# Substitutions in a minibinder against a putative pre-16S rRNA nuclease

The target is the putative pre-16S rRNA nuclease of Pelagibacter ubique.

Target sequence: MITIEDFKIKHTNKVRFIGLDLGSKRIGVSICDERQSIATPFKTINKTNTNELIDELKIIIKDNNIGGIIVGNPVNMDGSLGRSAQSVNDVASNISKSIDLPVILWDERLSTVGAFNLSSLLDVNVSKRVKTIDQNAAAFILQGAIDFLNN

Starting binder sequence: QRYEPYGADNGEWFTRLVLAWLEGGEDEEVVLTYLQIVVRGASPENAERIRELLERALRARSPEEKRELARQMGEVFERAVREIEARRRAAQ

A model of the two together, with the target as the first chain:
Amino acid sequence: MITIEDFKIKHTNKVRFIGLDLGSKRIGVSICDERQSIATPFKTINKTNTNELIDELKIIIKDNNIGGIIVGNPVNMDGSLGRSAQSVNDVASNISKSIDLPVILWDERLSTVGAFNLSSLLDVNVSKRVKTIDQNAAAFILQGAIDFLNN
Amino acid sequence: QRYEPYGADNGEWFTRLVLAWLEGGEDEEVVLTYLQIVVRGASPENAERIRELLERALRARSPEEKRELARQMGEVFERAVREIEARRRAAQ
């Protein structure tokens, strides 16, 4: 794995990325355009083990000409590690060892910095429902990362 | 089938998605996800228009109001996508 700052120096603007929201049982997948302008929800993978996840990711990567993988790092808003942050690092490390593409952890708190958003219009339950759809969560992760990389 | 907002007919696609939500309650989370994605990169003017339209959509009751709001949301969505794409091309 590499840091997102190191990747910003090295990355190219002519490849698509995927974003991953690594849940214990379900993995949200998002994808962006070749200009890395807009992330969209793509699919949800039902995870039985890391090797099967990696096999499915390899298919997506080949079929869509993916040049990088952004993995959400679920850090609490106060900066402390959430209960799943260590598991996310373990799975991301295994992906990085098995797939010959850059794998970057993205701090999900950075996705809201300096950006207008609609959260003030949504009650907490609606906002939670949006984020609980796995591929939607992955789209927010990827959008935050591609905004950082290309700003 | 058209899940990518950077297609040529994204305004019409989004209009239909919003209308399905407002008339049938379908895919609310998908609509809100796409709006939240584009609002971050939209101009301040279009971001505020998205906010205003969403506020009205959450309160909409009549079919005519719903159809007009869906059309306006499709238009502002398309403008926001164009702004984002234009900024990325200018930065490259």
């Amino acid at each position: 794995m590499i840091t997102i700052e190191d990747f910003k120096i090295k990355h190219t603007n002519k490849v698509r990325f995927i974003g991953l929201d690594l849940g214990s049982k379900r993995i949200g997948v998002s994808i962006c355009d070749e200009r890395q302008s807009i992330a969209t929800p793509f699919k949800t993978i039902n995870k039985t083990n890391t090797n099967e996840l990696i096999d499915e990711l390899k298919i997506i990567i080949k079929d869509n000409n993916i040049g990088g993988i952004i993995v959400g790092n679920p850090v609490n808003m106060d900066g402390s590690l959430g209960r799943s942050a260590q598991s996310v690092n373990d799975v991301a490390s295994n992906i990085s060892k098995s797939i010959d593409l850059p794998v970057i952890l993205w701090d999900e708190r950075l996705s809201t910095v300096g950006a207008f958003n609609l959260s003030s219009l949504l009650d907490v339950n609606v906002s939670k429902r949006v984020k609980t759809i796995d591929q939607n969560a992955a789209a927010f992760i990827l959008q935050g990362a591609i905004d950082f990389l290309n700003n | 089938q058209r899940y990518e907002p950077y297609g040529a007919d994204n305004g019409e696609w989004f209009t239909r998605l919003v209308l399905a939500w407002l008339e049938g309650g379908e895919d609310e989370e998908v609509v809100l996800t796409y709006l939240q994605i584009v609002v971050r990169g939209a101009s301040p003017e279009n971001a505020e228009r998205i906010r205003e339209l969403l506020e009205r959509a959450l309160r909409a009751r009549s079919p005519e109001e719903k159809r007009e709001l869906a059309r306006q949301m499709g238009e502002v969505f398309e403008r926001a996508v164009r702004e984002i794409e234009a900024r990325r091309r200018a930065a490259q």

All structures and effects on binding below are a model's predictions, not measurements.

## Arg51Val

Binder Arg51, in helix 3, lies against target Phe116 and Leu121 and hydrogen-bonds to Ser120. Would you expect Arg51Val to destabilise the complex?

Result: Probably, yes. The predicted complex appears less stable, so the starting design remains the parent sequence, the best so far. The model cannot place this variant reliably, but valine may be too short to replace arginine's contacts.

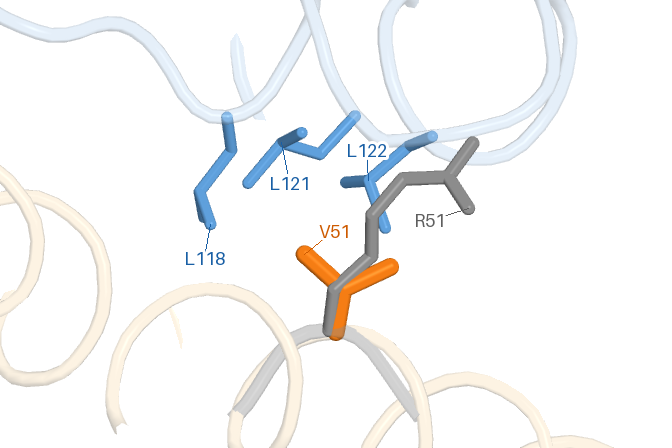
Arg51Val near target Leu118, Leu121 and Leu122 (blue), with the old side chain gray, the new one orange and the old binder overlaid on the new pose. Only one of the repeated predictions is pictured each time, with dashes for its possible hydrogen bonds; a bond that most other predictions lack is treated as absent in the text.

## Gln92Leu

The binder's terminal Gln92 touches target Asn13 and hydrogen-bonds to the backbone of target Arg35. Gln92Leu: keep or toss, binding-wise?

Result: Toss; predicted binding probably worsens. No dependable binding arrangement emerges. Leucine's side chain cannot form hydrogen bonds, which may matter beside this polar target loop.

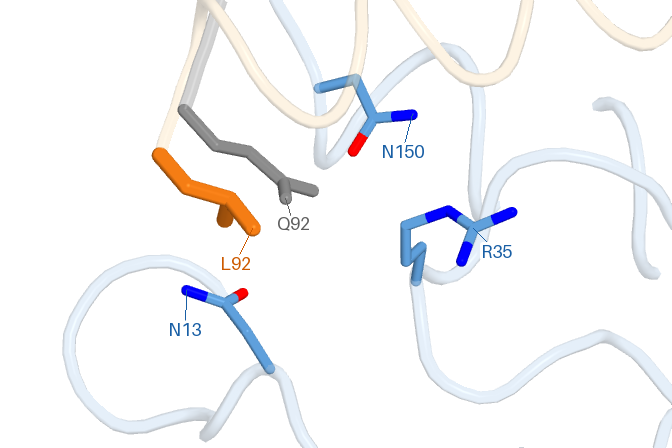
Gln92Leu with target Asn13, Arg35 and Asn150.

## Leu54Arg

Binder Leu54, in helix 3, rests against target Leu118 and Leu121. Would Leu54Arg make the binder bind any differently from the parent sequence?

Result: No, essentially no differently in the prediction, and the parent sequence stays. Arg54 finds no consistent partner and the binder sits differently, so the tie does not show that arginine suits this hydrophobic patch.

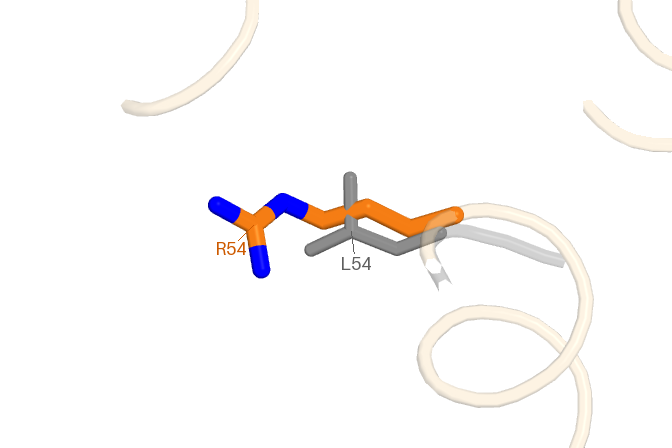
Leu54Arg, with the old binder overlaid on the new pose and no target residue near enough to draw.

## Ile37Leu

Binder Ile37, in helix 2, contacts Phe140 and Gln143 on a target helix. Does Ile37Leu leave affinity intact?

Result: No, predicted affinity drops, and isoleucine stays. The variant's position on the target is uncertain. Since leucine matches isoleucine in size and is similarly hydrophobic, the branching of the side chain may be what matters.

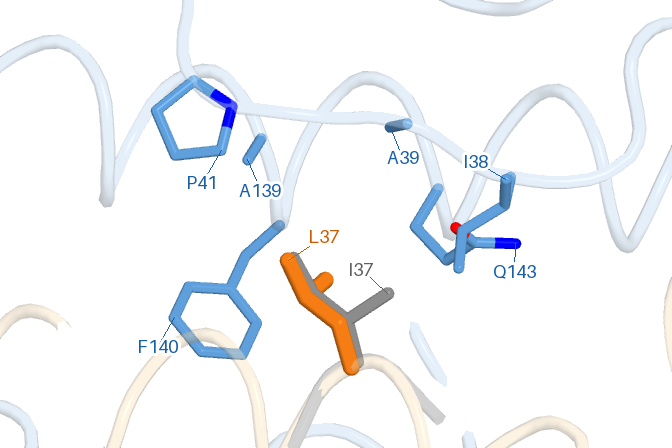
Ile37Leu with target Pro41, Ala139, Phe140 and Gln143.

## Val39Arg + Arg51Leu + Ile84Ala

Binder Val39, in helix 2, touches target Phe116 and Leu118. Binder Arg51 meets target Phe116, Ser120 and Leu121, while binder Ile84, in helix 4, meets target Ser37 and Ile38. Would you expect Val39Arg + Arg51Leu + Ile84Ala to destabilise the complex?

Result: Yes, the modelled complex is destabilised, and the variant is dropped. Its structure is too uncertain to assign contacts. A charge beside hydrophobic residues, a lost hydrogen bond or reduced packing could each contribute.

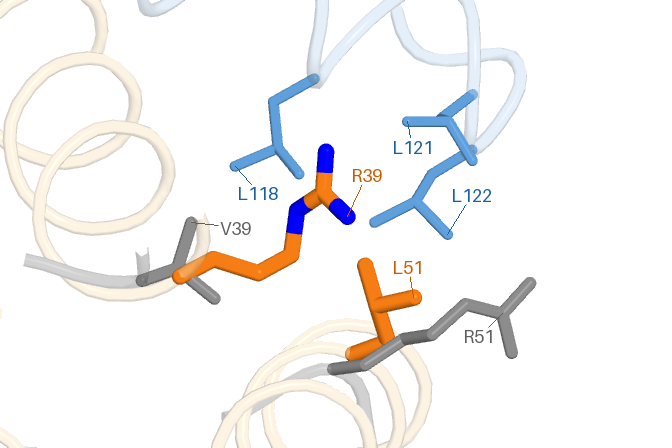
Arg51Leu and Val39Arg near target Leu118, Leu121 and Leu122, with the old binder overlaid on the new pose.

## Ile37Met

Binder Ile37 still sits against target Phe140 and Gln143. Ile37Met: keep or toss, binding-wise?

Result: Toss; predicted binding worsens, with no well-defined placement of the binder. Both flexible methionine and leucine fall short, suggesting that in this parent sequence the site prefers isoleucine's compact, beta-branched shape.

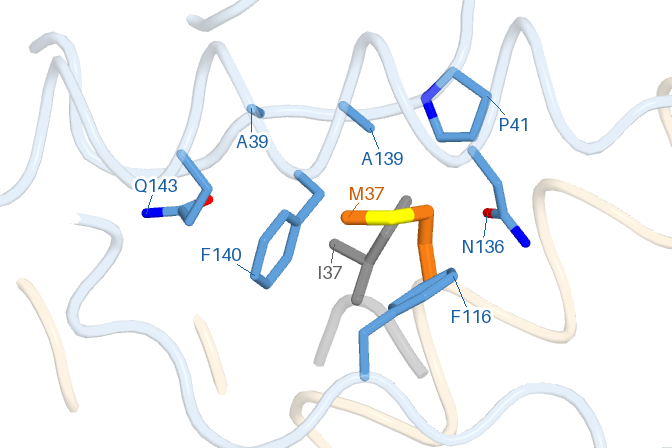
Ile37Met with target Pro41, Phe116, Phe140 and Gln143.

## Glu29Leu + Leu32Ser + Arg67Lys

In binder helix 2, Glu29 forms a salt bridge with target Arg129 and touches Val130 and Ile133. Binder Leu32 contacts target Leu122 and Val130, while binder Arg67, in helix 4, has no regular target partner. Would Glu29Leu + Leu32Ser + Arg67Lys make the binder bind any differently?

Result: Yes, it is predicted to bind more weakly, so the parent sequence stands. The new contacts cannot be read reliably. Losing the salt bridge or leucine's hydrophobic packing is a plausible cause, but neither is tested alone.

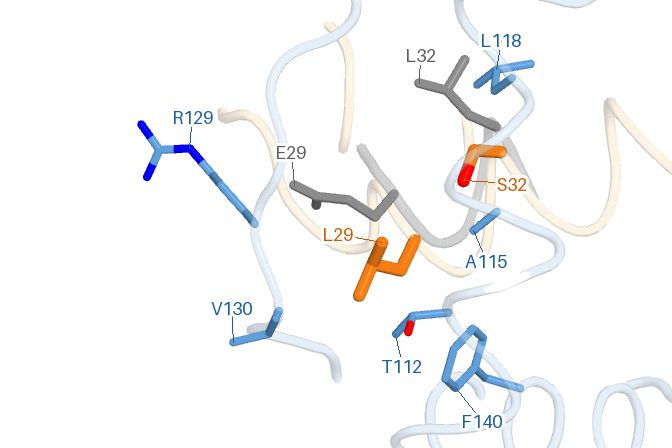
Glu29Leu and Leu32Ser near target Arg129, Val130 and Phe140, with the old binder overlaid on the new pose.

## Tyr34Gln + Gln36Ile + Arg59Ala

In binder helix 2, Tyr34 lies on target Thr40 and Pro41, and Gln36 on target Leu118 and Phe140. Binder Arg59, in helix 3, makes no lasting target contact. Does Tyr34Gln + Gln36Ile + Arg59Ala leave affinity intact?

Result: Predicted affinity actually increases, by a large margin, and this variant becomes the parent sequence. Gln34 hydrogen-bonds to target Thr40 and the Ala39 backbone, Ile36 leans on target Phe140, and Ala59 stays out of steady contact. Binder Val30 and Ile37 gain contacts with target Pro41 and Ala139 respectively, though binder Arg51 loses its bond to target Ser120. A better fit on the target strand and a nonpolar partner for Phe140 may both help, but the credit cannot be divided.

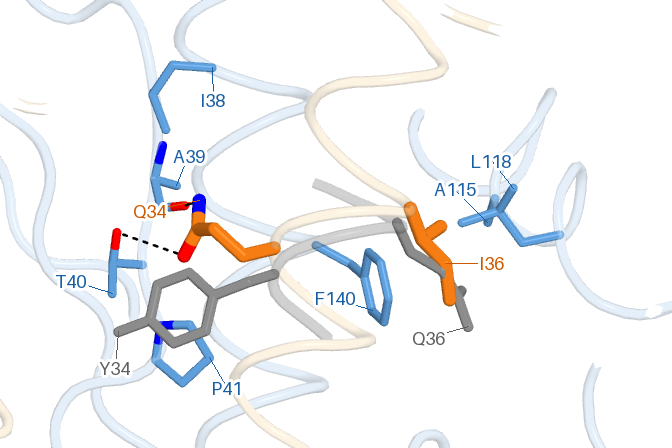
Gln36Ile and Tyr34Gln with target Ala39, Thr40, Pro41, Leu118 and Phe140.

## Val30Thr

Binder Val30, in helix 2, now touches target Pro41. Would you expect Val30Thr to destabilise the complex?

Result: No, computed stability stays about the same, and valine is retained. Thr30 also touches Pro41, so a similar shape seems sufficient, with no evident benefit from the hydroxyl.

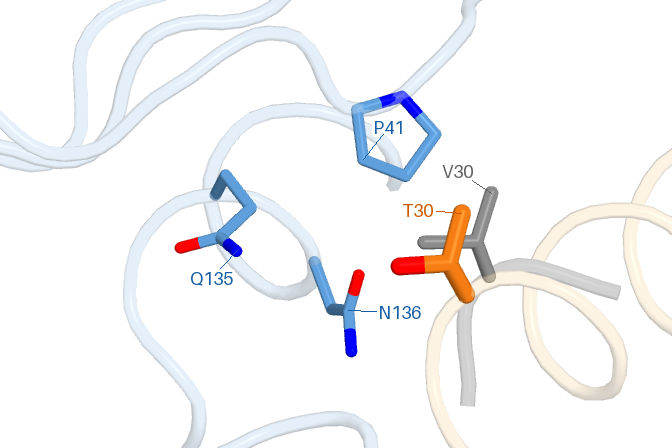
Val30Thr with target Pro41, Gln135 and Asn136.

## Glu85Gln

Binder Glu85, in helix 4, lies close to target Asp33, which is also negatively charged. Glu85Gln: keep or toss, binding-wise?

Result: Keep; predicted binding improves, and Gln85 joins the parent sequence. It hydrogen-bonds to target Asp33. The neutral amide likely turns a repulsion into an attraction with almost no change in size.

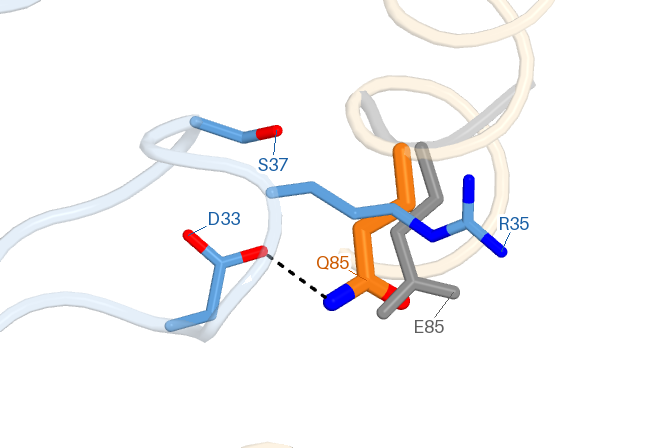
Glu85Gln near target Asp33, Arg35 and Ser37, with the old binder overlaid on the new pose.

## Ile36Met

In the current parent sequence, binder Ile36 contacts target Leu118 and Phe140, and its backbone hydrogen-bonds to target Asn117. Would Ile36Met make the binder bind any differently?

Result: No, modelled binding is essentially unchanged, and isoleucine stays. Met36 reaches target Leu118, Ser119 and Phe140, suggesting that either sizeable nonpolar side chain can cover this patch.

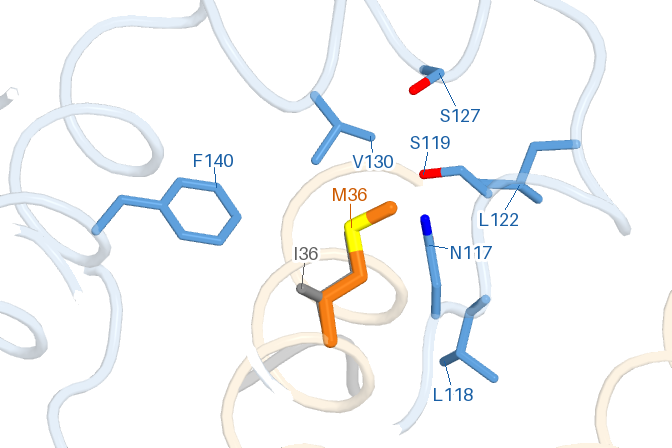
Ile36Met with target Asn117, Leu118, Ser119 and Phe140.

## Ile36Ser

Binder Ile36 again starts against target Leu118 and Phe140. Does Ile36Ser leave affinity intact?

Result: No, predicted affinity drops, and the substitution is discarded. Ser36 touches target Ala115 and Phe116 instead, and the binder's N-terminal contacts rearrange. Serine is probably too small and polar for the surface that isoleucine and methionine both cover.

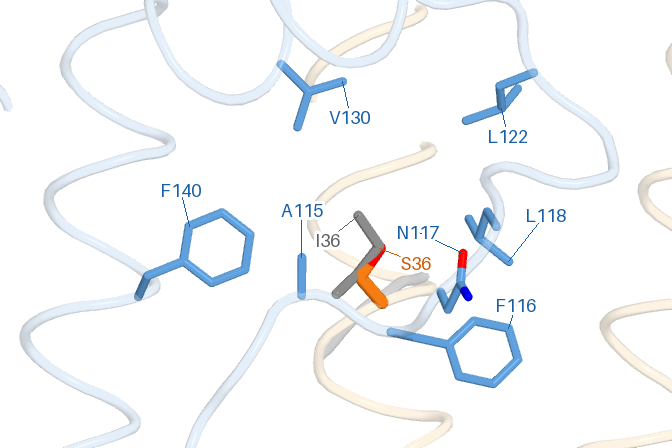
Ile36Ser with target Ala115, Phe116, Leu118 and Phe140.

## Arg2Asn + Tyr3Ile + Tyr6Ile

In the binder's N-terminal loop, Arg2 hydrogen-bonds to the backbone of target Asp63. Binder Tyr3 touches target Ile31, Thr40 and Phe42, and its backbone bonds to Asn64. Binder Tyr6 touches target Asp33, Ile38 and Thr40 and bonds to the Ala39 backbone. Would you expect Arg2Asn + Tyr3Ile + Tyr6Ile to destabilise the complex?

Result: No, the complex is predicted to be stabilised, and all three substitutions are carried forward. Asn2 only grazes target Phe42 and Lys43. Ile3 rests on target Pro41 and forms a backbone-to-backbone hydrogen bond with Phe42. Ile6 still touches target Asp33 and Thr40, and its backbone bonds to target Arg16. Binder Pro5 gains target Ile31 and Phe42, while binder Gln34 loses its bond to Thr40. Isoleucine favours an extended backbone and may help the loop lie along the target strand, although no substitution is isolated.

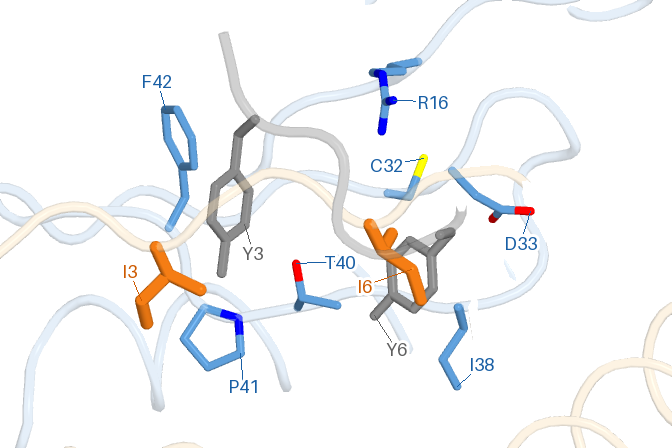
Tyr6Ile and Tyr3Ile with target Arg16, Asp33, Thr40, Pro41 and Phe42.

## Gln34Met

Binder Gln34 now touches target Thr40 and hydrogen-bonds to the backbone of target Ala39. Gln34Met: keep or toss, binding-wise?

Result: Keep; predicted binding improves slightly. Met34 stays on Thr40 without the hydrogen bond. Target Ile38 gains contacts from binder Ile6 and Ile84 but loses binder Ile37 and Val38. A flexible side chain against Thr40 may be enough here, though these mixed changes do not clearly explain the gain.

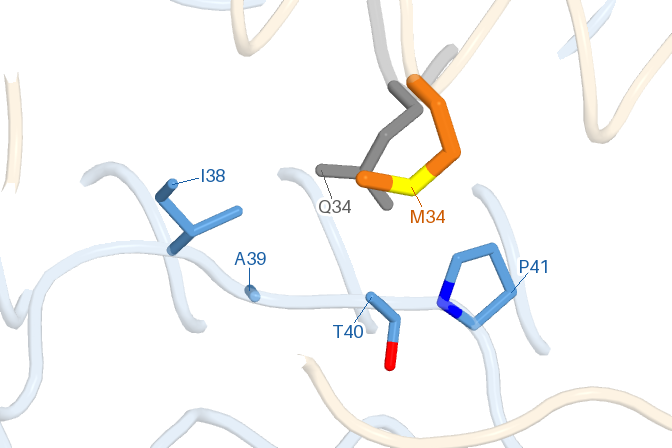
Gln34Met with target Ile38, Ala39, Thr40 and Pro41.

## What this target wants from a binder

The best design carries Arg2Asn + Tyr3Ile + Tyr6Ile + Tyr34Met + Gln36Ile + Arg59Ala + Glu85Gln. It is predicted to bind far better than the start, with a confidently modelled interface.

Final binder sequence: QNIEPIGADNGEWFTRLVLAWLEGGEDEEVVLTMLIIVVRGASPENAERIRELLERALAARSPEEKRELARQMGEVFERAVREIQARRRAAQ

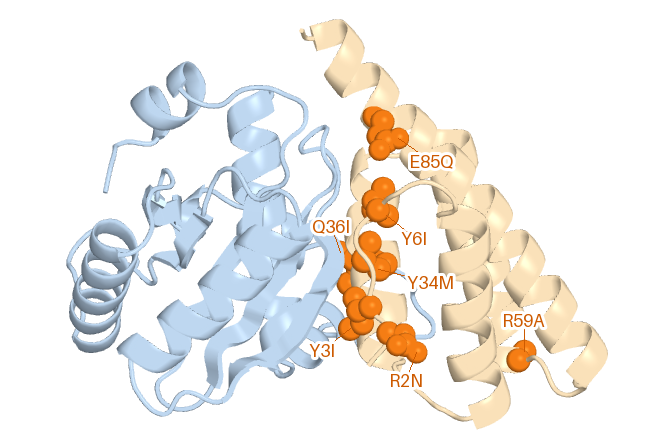
The final complex, with the target pale blue, the binder pale orange and side chains that differ from the start as orange spheres.

Along the target's strand around Thr40 to Phe42 and the adjoining Ile38, the predictions favour largely nonpolar cover from binder Ile3, Ile6, Trp13, Met34, Val81 and Ile84. The evidence for the two N-terminal isoleucines comes only from a combined variant.

Against target Phe140 and Gln143, they favour a sizeable hydrophobic residue at binder position 36, either isoleucine or methionine, and isoleucine at 37. Polar contacts complete the interface: neutral Gln85 bonds to target Asp33, Gln92 to target Asn13, and the untested Arg40 forms a salt bridge with target Asp147.

The predictions argue against serine at binder position 36 and a negative charge at 85. In the starting design they also disfavour leucine or methionine at 37, and probably valine at 51 and leucine at 92.